Engineer: How does a nanobody grip a site where hydrophobic helix surfaces sit beside loops full of charges and backbone polar groups? The target is a carrier domain-containing protein from Chloroflexota.

Target sequence: MTTLSTVDRNTVLALVIASLCDLYEQNGITAGDEPGEDTYLIGRRALLDSLGLVTLIVDLEQKIEEIFDVALTLANERAMSQKHSPFLTVGSLADYICALLNEQRHA

Starting nanobody: EVQLVESGGGLVQPGGSLRLSCAASGFTFSDYDMGWFRQAPGQEREFVALIANVFGIADYEDSAKGRFTISRDNAKNTVYLQMNSLKPEDTGVYFCAAELRGLGGEILKEYWGQGTQVTVSS

Computed backbone of the complex, before any changes:
């Protein structure tokens, strides 16, 4: 079987942060601190609404396909059934994307 | 009119389990984030869990992680809180809340239930 290099987590993290910042800018949101791993994407501590989160996920799916040439569906049954959602923070989403990309490359 | 009616509270021993339900009416349930808050006597109401209106994304306060599971059934306009491994510090009145969130952290609309008592005691 072909062995591929592990996807760089920092590259994925930067992609998530960049997409989040673009959405903040498009919606006139001023974040107090720069987004980082602990930045919440949903819930009482998040600055996006539910439409904003959906938009972020769709945008990331598109960018991932462009950069990694892999068609991922981030909001799938695996993600939706988890007790601890991968969509909760920037860091958890980056980890989830890395896991999905690595699974695709090893399949 | 808008109603949130909690049920499922009661007296339980430490380590026990309870399942709370909150039946909602009078608003478009699927547009709202749904949550549970609790209040012990003499204390401020504190966040326990929230489930988003999209993707079923759940957020929990730290002490609830791994013990509580929030879920929702949009067809029944009902939100649930499964509470396992209950501790005396979980004692309080548990309130159901519905939140319509806007951008920038704004809450556009917020509705509250009457609460249901949960008592964890030997």
């Amino acid at each position: 079987m072909t062995t591929l290099s592990t996807v760089d987590r920092n590259t994925v993290l930067a992609l998530v942060i960049a997409s989040l910042c673009d959405l903040y800018e498009q919606n006139g949101i001023t974040a107090g601190d720069e987004p980082g791993e602990d930045t919440y994407l949903i819930g009482r501590r998040a600055l996006l609404d539910s439409l904003g989160l959906v938009t972020l996920i769709v945008d990331l799916e598109q960018k991932i396909e462009e950069i990694f040439d892999v068609a991922l569906t981030l909001a799938n049954e695996r993600a939706m059934s988890q007790k601890h959602s991968p969509f909760l923070t920037v860091g958890s989403l980056a980890d989830y994307i890395c896991a999905l990309l690595n699974e695709q490359r090893h399949a | 009119e808008v109603q949130l009616v909690e049920s499922g509270g009661g007296l339980v021993q430490p380590g026990g389990s309870l399942r709370l339900s909150c039946a909602a009416s009078g608003f478009t349930f699927s547009d709202y984030d749904m949550g549970w808050f609790r209040q012990a006597p003499g204390q401020e109401r504190e966040f326990v869990a929230l489930i988003a209106n999209v993707f079923g994304i759940a957020d929990y306060e730290d002490s609830a992680k791994g013990r509580f599971t929030i879920s929702r059934d949009n067809a029944k306009n009902t939100v649930y809180l499964q509470m396992n491994s209950l501790k005396p510090e979980d004692t309080g009145v548990y309130f159901c809340a519905a939140e319509l969130r806007g951008l920038g952290g704004e809450i556009l609309k917020e509705y509250w239930g009457q609460g249901t008592q949960v008592t964890v005691s030997s």

Analyst: It has to cover the nonpolar surface while finding partners for the polar groups it buries. Here CDR2 meets both helices and loops, while CDR3 lies mostly against loops. All structures and binding effects are computed estimates, untested by experiment. Numbering runs sequentially along each chain, without an antibody scheme.

Engineer: Take Gly56Asn+Arg101Asn. In the binder, CDR2's Gly56 has no steady contact, while CDR3's Arg101 rests against target Gly43 and Arg44 and hydrogen-bonds to their backbone, close to Arg44's like charge.

Analyst: The pair is predicted to be tolerated, without gain, so the start remains the running best. Asn56 finds no partner, Asn101 only grazes target Gly43 and Asp49, and binder Phe55 leaves target Ile57. Relief from charge repulsion may offset the lost bonds.

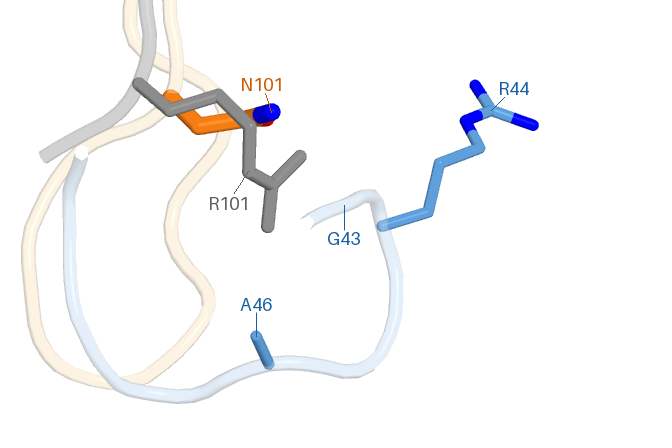
Arg101Asn near target Gly43, Arg44 and Ala46, with the old side chain gray, the new one orange and target residues blue. Only one of the repeated predictions is pictured each time, with dashes for its possible hydrogen bonds; only those that persist from model to model count as bonds in the text.

Engineer: What about Asp59Val+Gly105Tyr? Asp59, in CDR2, forms a salt bridge with target Arg45 and touches Leu88. Gly105, in CDR3, skims target Ala46 and Leu47.

Analyst: This variant is predicted to bind more weakly, and has no reliable pose. Either the lost charge pair or the added bulk could be responsible.

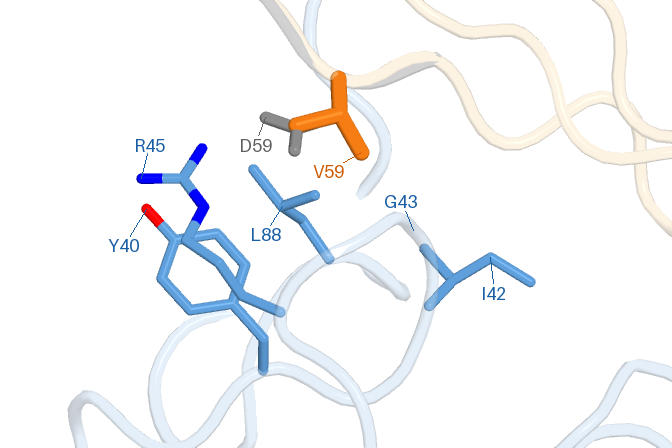
Asp59Val laid onto the earlier pose, near target Arg45 and Leu88.

Engineer: And Ala52Ser? This CDR2 alanine sits against target Ile42.

Analyst: The predicted effect is neutral, and the mutation is not kept. Serine, similarly small, still meets Ile42, although binder Phe55 loses target Ile57. The hydroxyl apparently adds nothing.

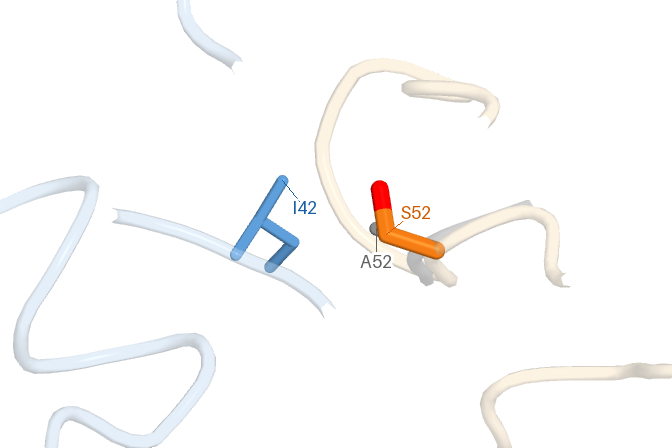
Ala52Ser beside target Ile42.

Engineer: Ile51Leu+Ile57Gln changes CDR2 twice. Binder Ile51 has no steady contact, and binder Ile57 lies against target Ile42, Ser85 and Phe87.

Analyst: The variant is predicted to bind more tightly and becomes the running best. Gln57 keeps those neighbors, adds target Pro86, and hydrogen-bonds to Ser85 and the backbone of Ala79 and Phe87. Target Arg44 gains a salt bridge with binder Glu110 and loses contact with framework Phe47. An amide can satisfy loop polar groups that isoleucine merely covers, a plausible explanation, though Leu51's share cannot be separated.

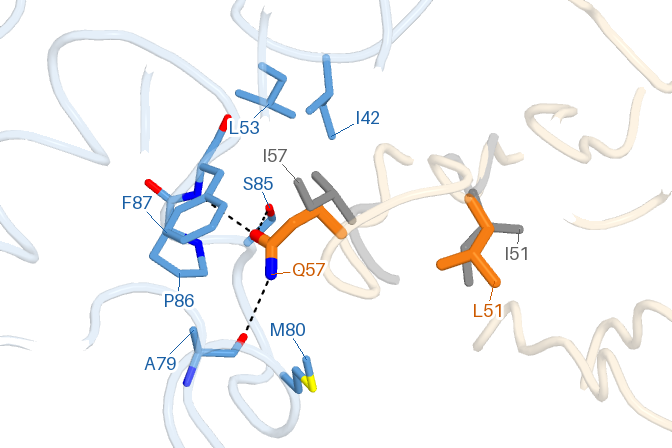
Ile51Leu+Ile57Gln with target Ile42, Ala79, Ser85, Pro86 and Phe87.

Engineer: How does Val54Gln fare? The binder's Val54, in CDR2, contacts the target's helical Ser50 and Val54.

Analyst: It underperforms the running best in silico by a wide margin. No dependable pose emerges, but a long polar side chain probably suits this compact contact poorly.

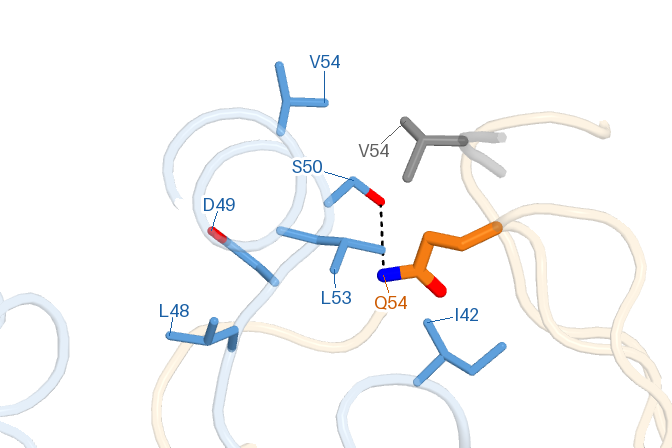
Val54Gln near target Ser50, Leu53 and Val54.

Engineer: Consider Arg101Ser. In the running best, the arginine leans on target Gly43 and Arg44, and hydrogen-bonds to their backbone and Ala46's.

Analyst: That is predicted to be severely damaging. The binder's placement becomes uncertain; serine may be too short to cover this loop.

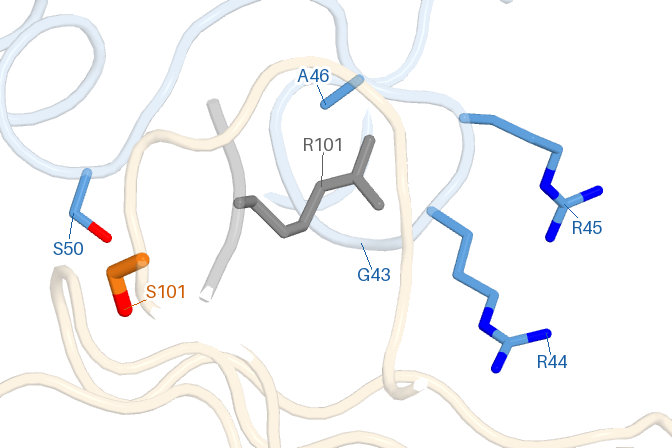
Arg101Ser laid onto the earlier pose, near target Gly43, Arg44 and Ala46.

Engineer: What does Gly104Arg do? This CDR3 glycine shares a backbone-to-backbone hydrogen bond with target Leu47.

Analyst: The predicted effect is strongly negative, with no trustworthy pose. Glycine allows close approaches and unusual backbone angles, and that bond may depend on them.

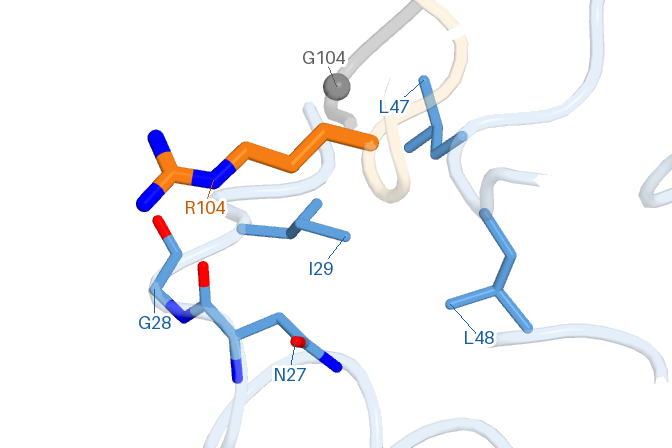
Gly104Arg laid onto the earlier pose, near target Asn27, Ile29 and Leu47.

Engineer: Val54Ile adds one carbon where the binder meets target Ser50 and Val54. What follows?

Analyst: It is predicted to bind far more weakly. Isoleucine keeps both contacts, but others shift. Binder Gln57 loses its bond to target Ala79, binder Arg101 its packing against target Gly43, and binder Glu110 its bridge to target Arg44. Binder Phe47 and Phe55 regain target Arg44 and Met80, respectively. Together with the glutamine result, this suggests that even a little extra bulk here disturbs how the binder sits.

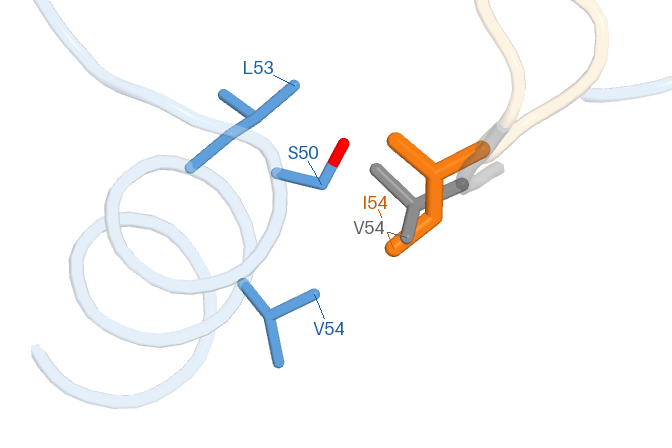
Val54Ile against target Ser50, Leu53 and Val54.

Engineer: And Arg101His, replacing the arginine that bonds to the backbone of target Gly43, Arg44 and Ala46?

Analyst: Histidine is predicted to be advantageous and joins the running best. It stays against Gly43 and Arg44 without those hydrogen bonds. A mostly neutral ring plausibly covers the loop without placing a positive charge beside Arg44. Asparagine offered less cover, and serine would offer less still.

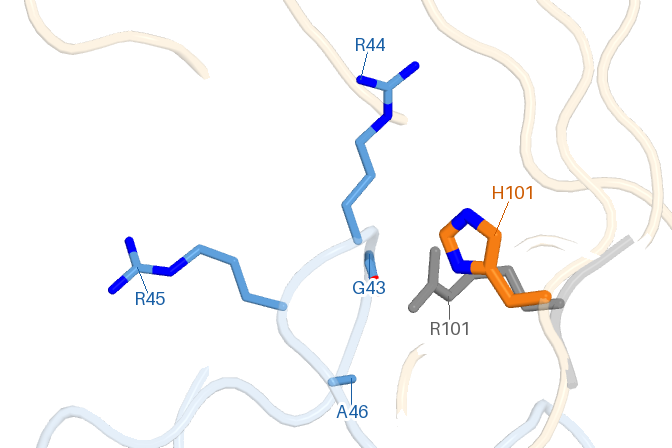
Arg101His beside target Gly43, Arg44, Arg45 and Ala46.

Engineer: Gly102Ala+Leu103Tyr is also in CDR3. Gly102 brushes target Leu47, Leu48 and Asp49, while Leu103 nestles among target Asn27, Ile29, Leu48 and Asp49.

Analyst: In silico, the pair underperforms badly. Tyr103 keeps leucine's neighbors, reaches target Gly52 and hydrogen-bonds to Asn27, while Ala102 makes only glancing contact. However, binder Glu99 and Ile107 stop packing against target Arg44. Either enlargement might displace CDR3, costing more than a new hydrogen bond returns.

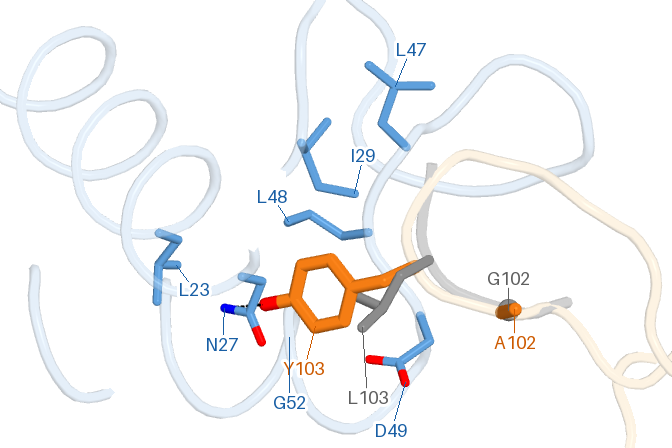
Gly102Ala+Leu103Tyr among target Asn27, Ile29, Leu48, Asp49 and Gly52.

Engineer: What of Phe55Tyr? This CDR2 ring contacts target Leu53, Val54, Ile57, Ala75 and Phe87.

Analyst: Its predicted effect is large and negative, and no pose is convincing. Those neighbors are all hydrophobic, so the hydroxyl would probably crowd them or shed its water without finding a partner.

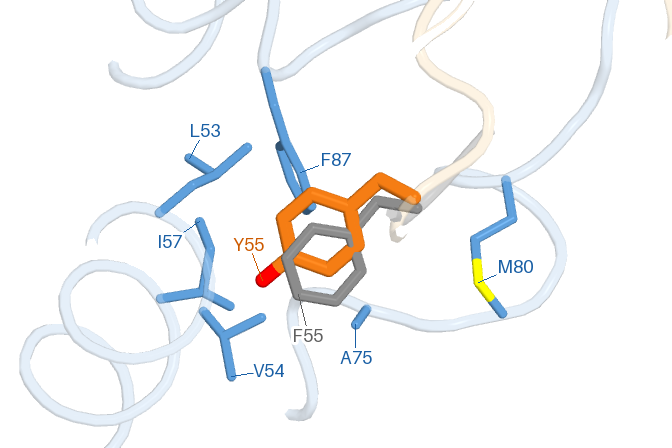
Phe55Tyr laid onto the earlier pose, among target Leu53, Val54, Ile57, Ala75 and Phe87.

Engineer: How about Ala58Pro? The backbone of this CDR2 alanine hydrogen-bonds to target Ser85.

Analyst: Proline is predicted to be tolerated, but alanine stays in the running best. The bond survives, and Pro58 touches target Gln82 and His84. Binder Gln57 picks up target Pro86, and binder Arg72's backbone bonds to target Gln82. The contacts do not explain why these additions bring no gain.

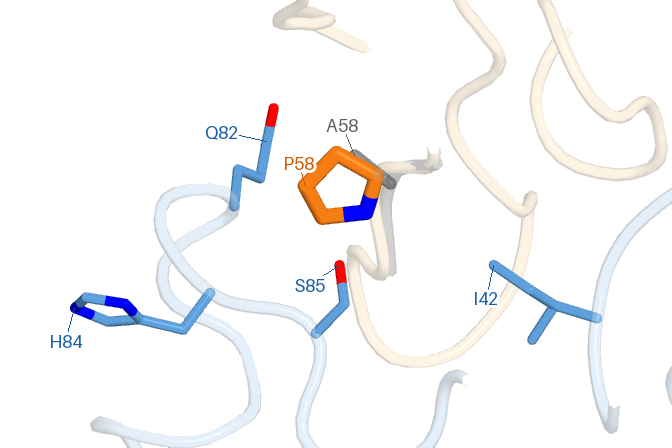
Ala58Pro near target Gln82, His84 and Ser85.

Engineer: Then Asn53Ser+Glu106Pro? Asn53, in CDR2, hydrogen-bonds to target Ser50, and Glu106, in CDR3, has no lasting contact.

Analyst: Together they are predicted to be highly damaging. The binder has no well-defined position, so contacts cannot assign the blame.

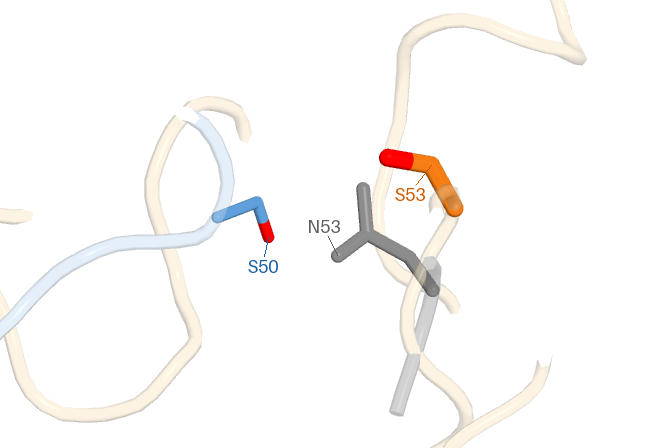
Asn53Ser, from the paired variant, beside target Ser50.

Engineer: What happens with Asn53Ser alone, at that same bond to target Ser50?

Analyst: Predicted binding is about unchanged, and asparagine is retained. Serine makes the bond too. That implicates Glu106Pro, alone or in combination, in the previous result, perhaps because proline restricts CDR3's shape.

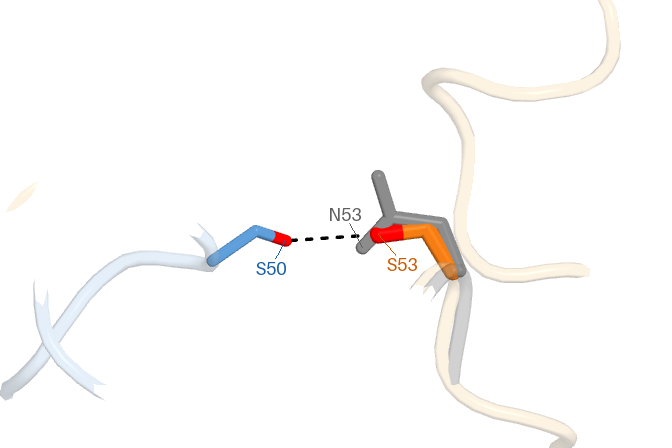
Asn53Ser alone, beside target Ser50.

Engineer: And Gly102Trp, where CDR3 only lightly touches target Leu47, Leu48 and Asp49?

Analyst: This one is predicted to bind much more weakly. Tryptophan merely grazes Leu47 and Asp49, and binder Val54 parts from target Val54. Both variants replacing this glycine fare poorly, hinting that the loop needs its smallness or flexibility, although alanine came with another mutation.

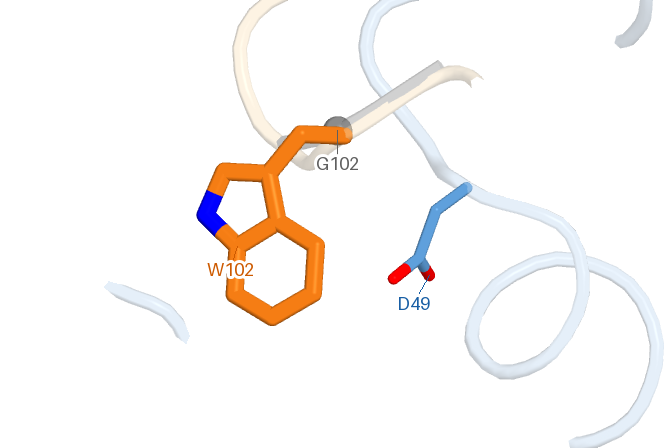
Gly102Trp near target Asp49.

Engineer: What about Gly56Asn by itself? In the running best, this CDR2 glycine skims target Met80, Ser81 and Ser85.

Analyst: It outperforms the running best in silico and is kept. Asn56 rests against target Met80 and Gln82, hydrogen-bonding to Gln82 and Met80's backbone, while binder Leu50 loses target Gly43. The new bonds probably account for the gain. Asn56 had no steady contact when paired with Arg101Asn, so the mutations adopted since may have brought it within reach.

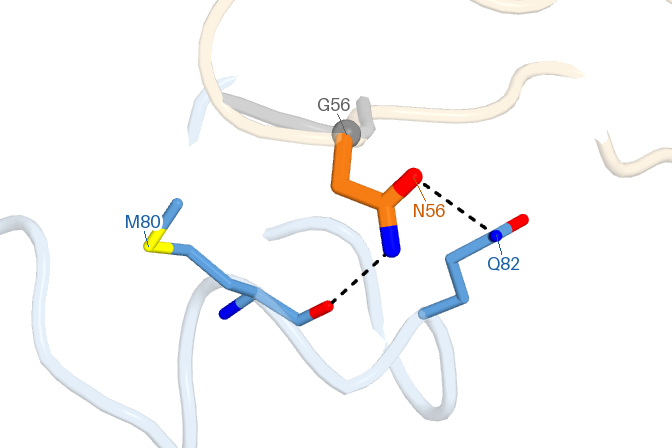
Gly56Asn with target Met80 and Gln82.

Engineer: Which design comes out best overall?

Analyst: The one carrying Ile51Leu+Gly56Asn+Ile57Gln+Arg101His. It is predicted to bind far more tightly than the start, with a confidently modeled interface.

Final sequence: EVQLVESGGGLVQPGGSLRLSCAASGFTFSDYDMGWFRQAPGQEREFVALLANVFNQADYEDSAKGRFTISRDNAKNTVYLQMNSLKPEDTGVYFCAAELHGLGGEILKEYWGQGTQVTVSS

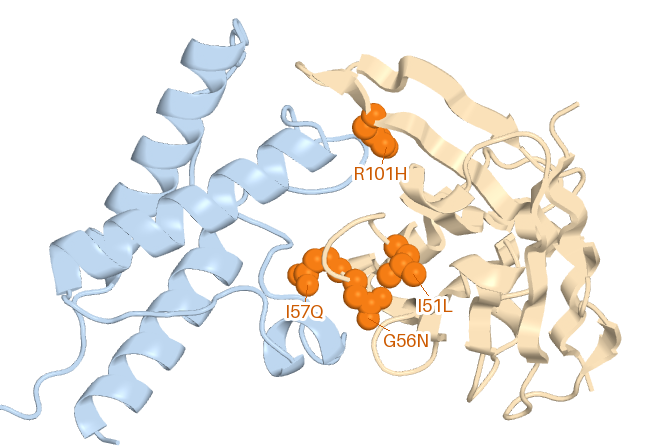
The whole final complex, with the target pale blue, the binder pale orange and side chains that differ from the start as orange spheres.

Engineer: So what does this target want from a binder?

Analyst: The predictions favor a closely fitted hydrophobic center in CDR2: valine at 54 and phenylalanine at 55 against the helical surface, with a small residue at 52 on target Ile42. Around it they favor neutral hydrogen-bonding side chains, with asparagine or serine at 53 for target Ser50, and amides at 56 and 57 for the target's stretch from Ala79 to Phe87. Binder position 58 bonds through its backbone, as either alanine or proline.

In CDR3, they favor surrounding target Arg44 with binder His101, Ile107 and the salt-bridging Glu99 and Glu110. Binder Leu103 covers the patch around target Ile29 and Leu48, while binder Gly104 pairs with the backbone of target Leu47.

They argue against extra bulk at binder position 54, a hydroxyl on the ring at 55, serine at 101, and large replacements for the glycines at 102 and 104. Asp59Val, Gly102Ala, Leu103Tyr, Gly105Tyr and Glu106Pro are suspect, though each appears only in a pair. A new contact is worth judging by what happens to the rest of the interface.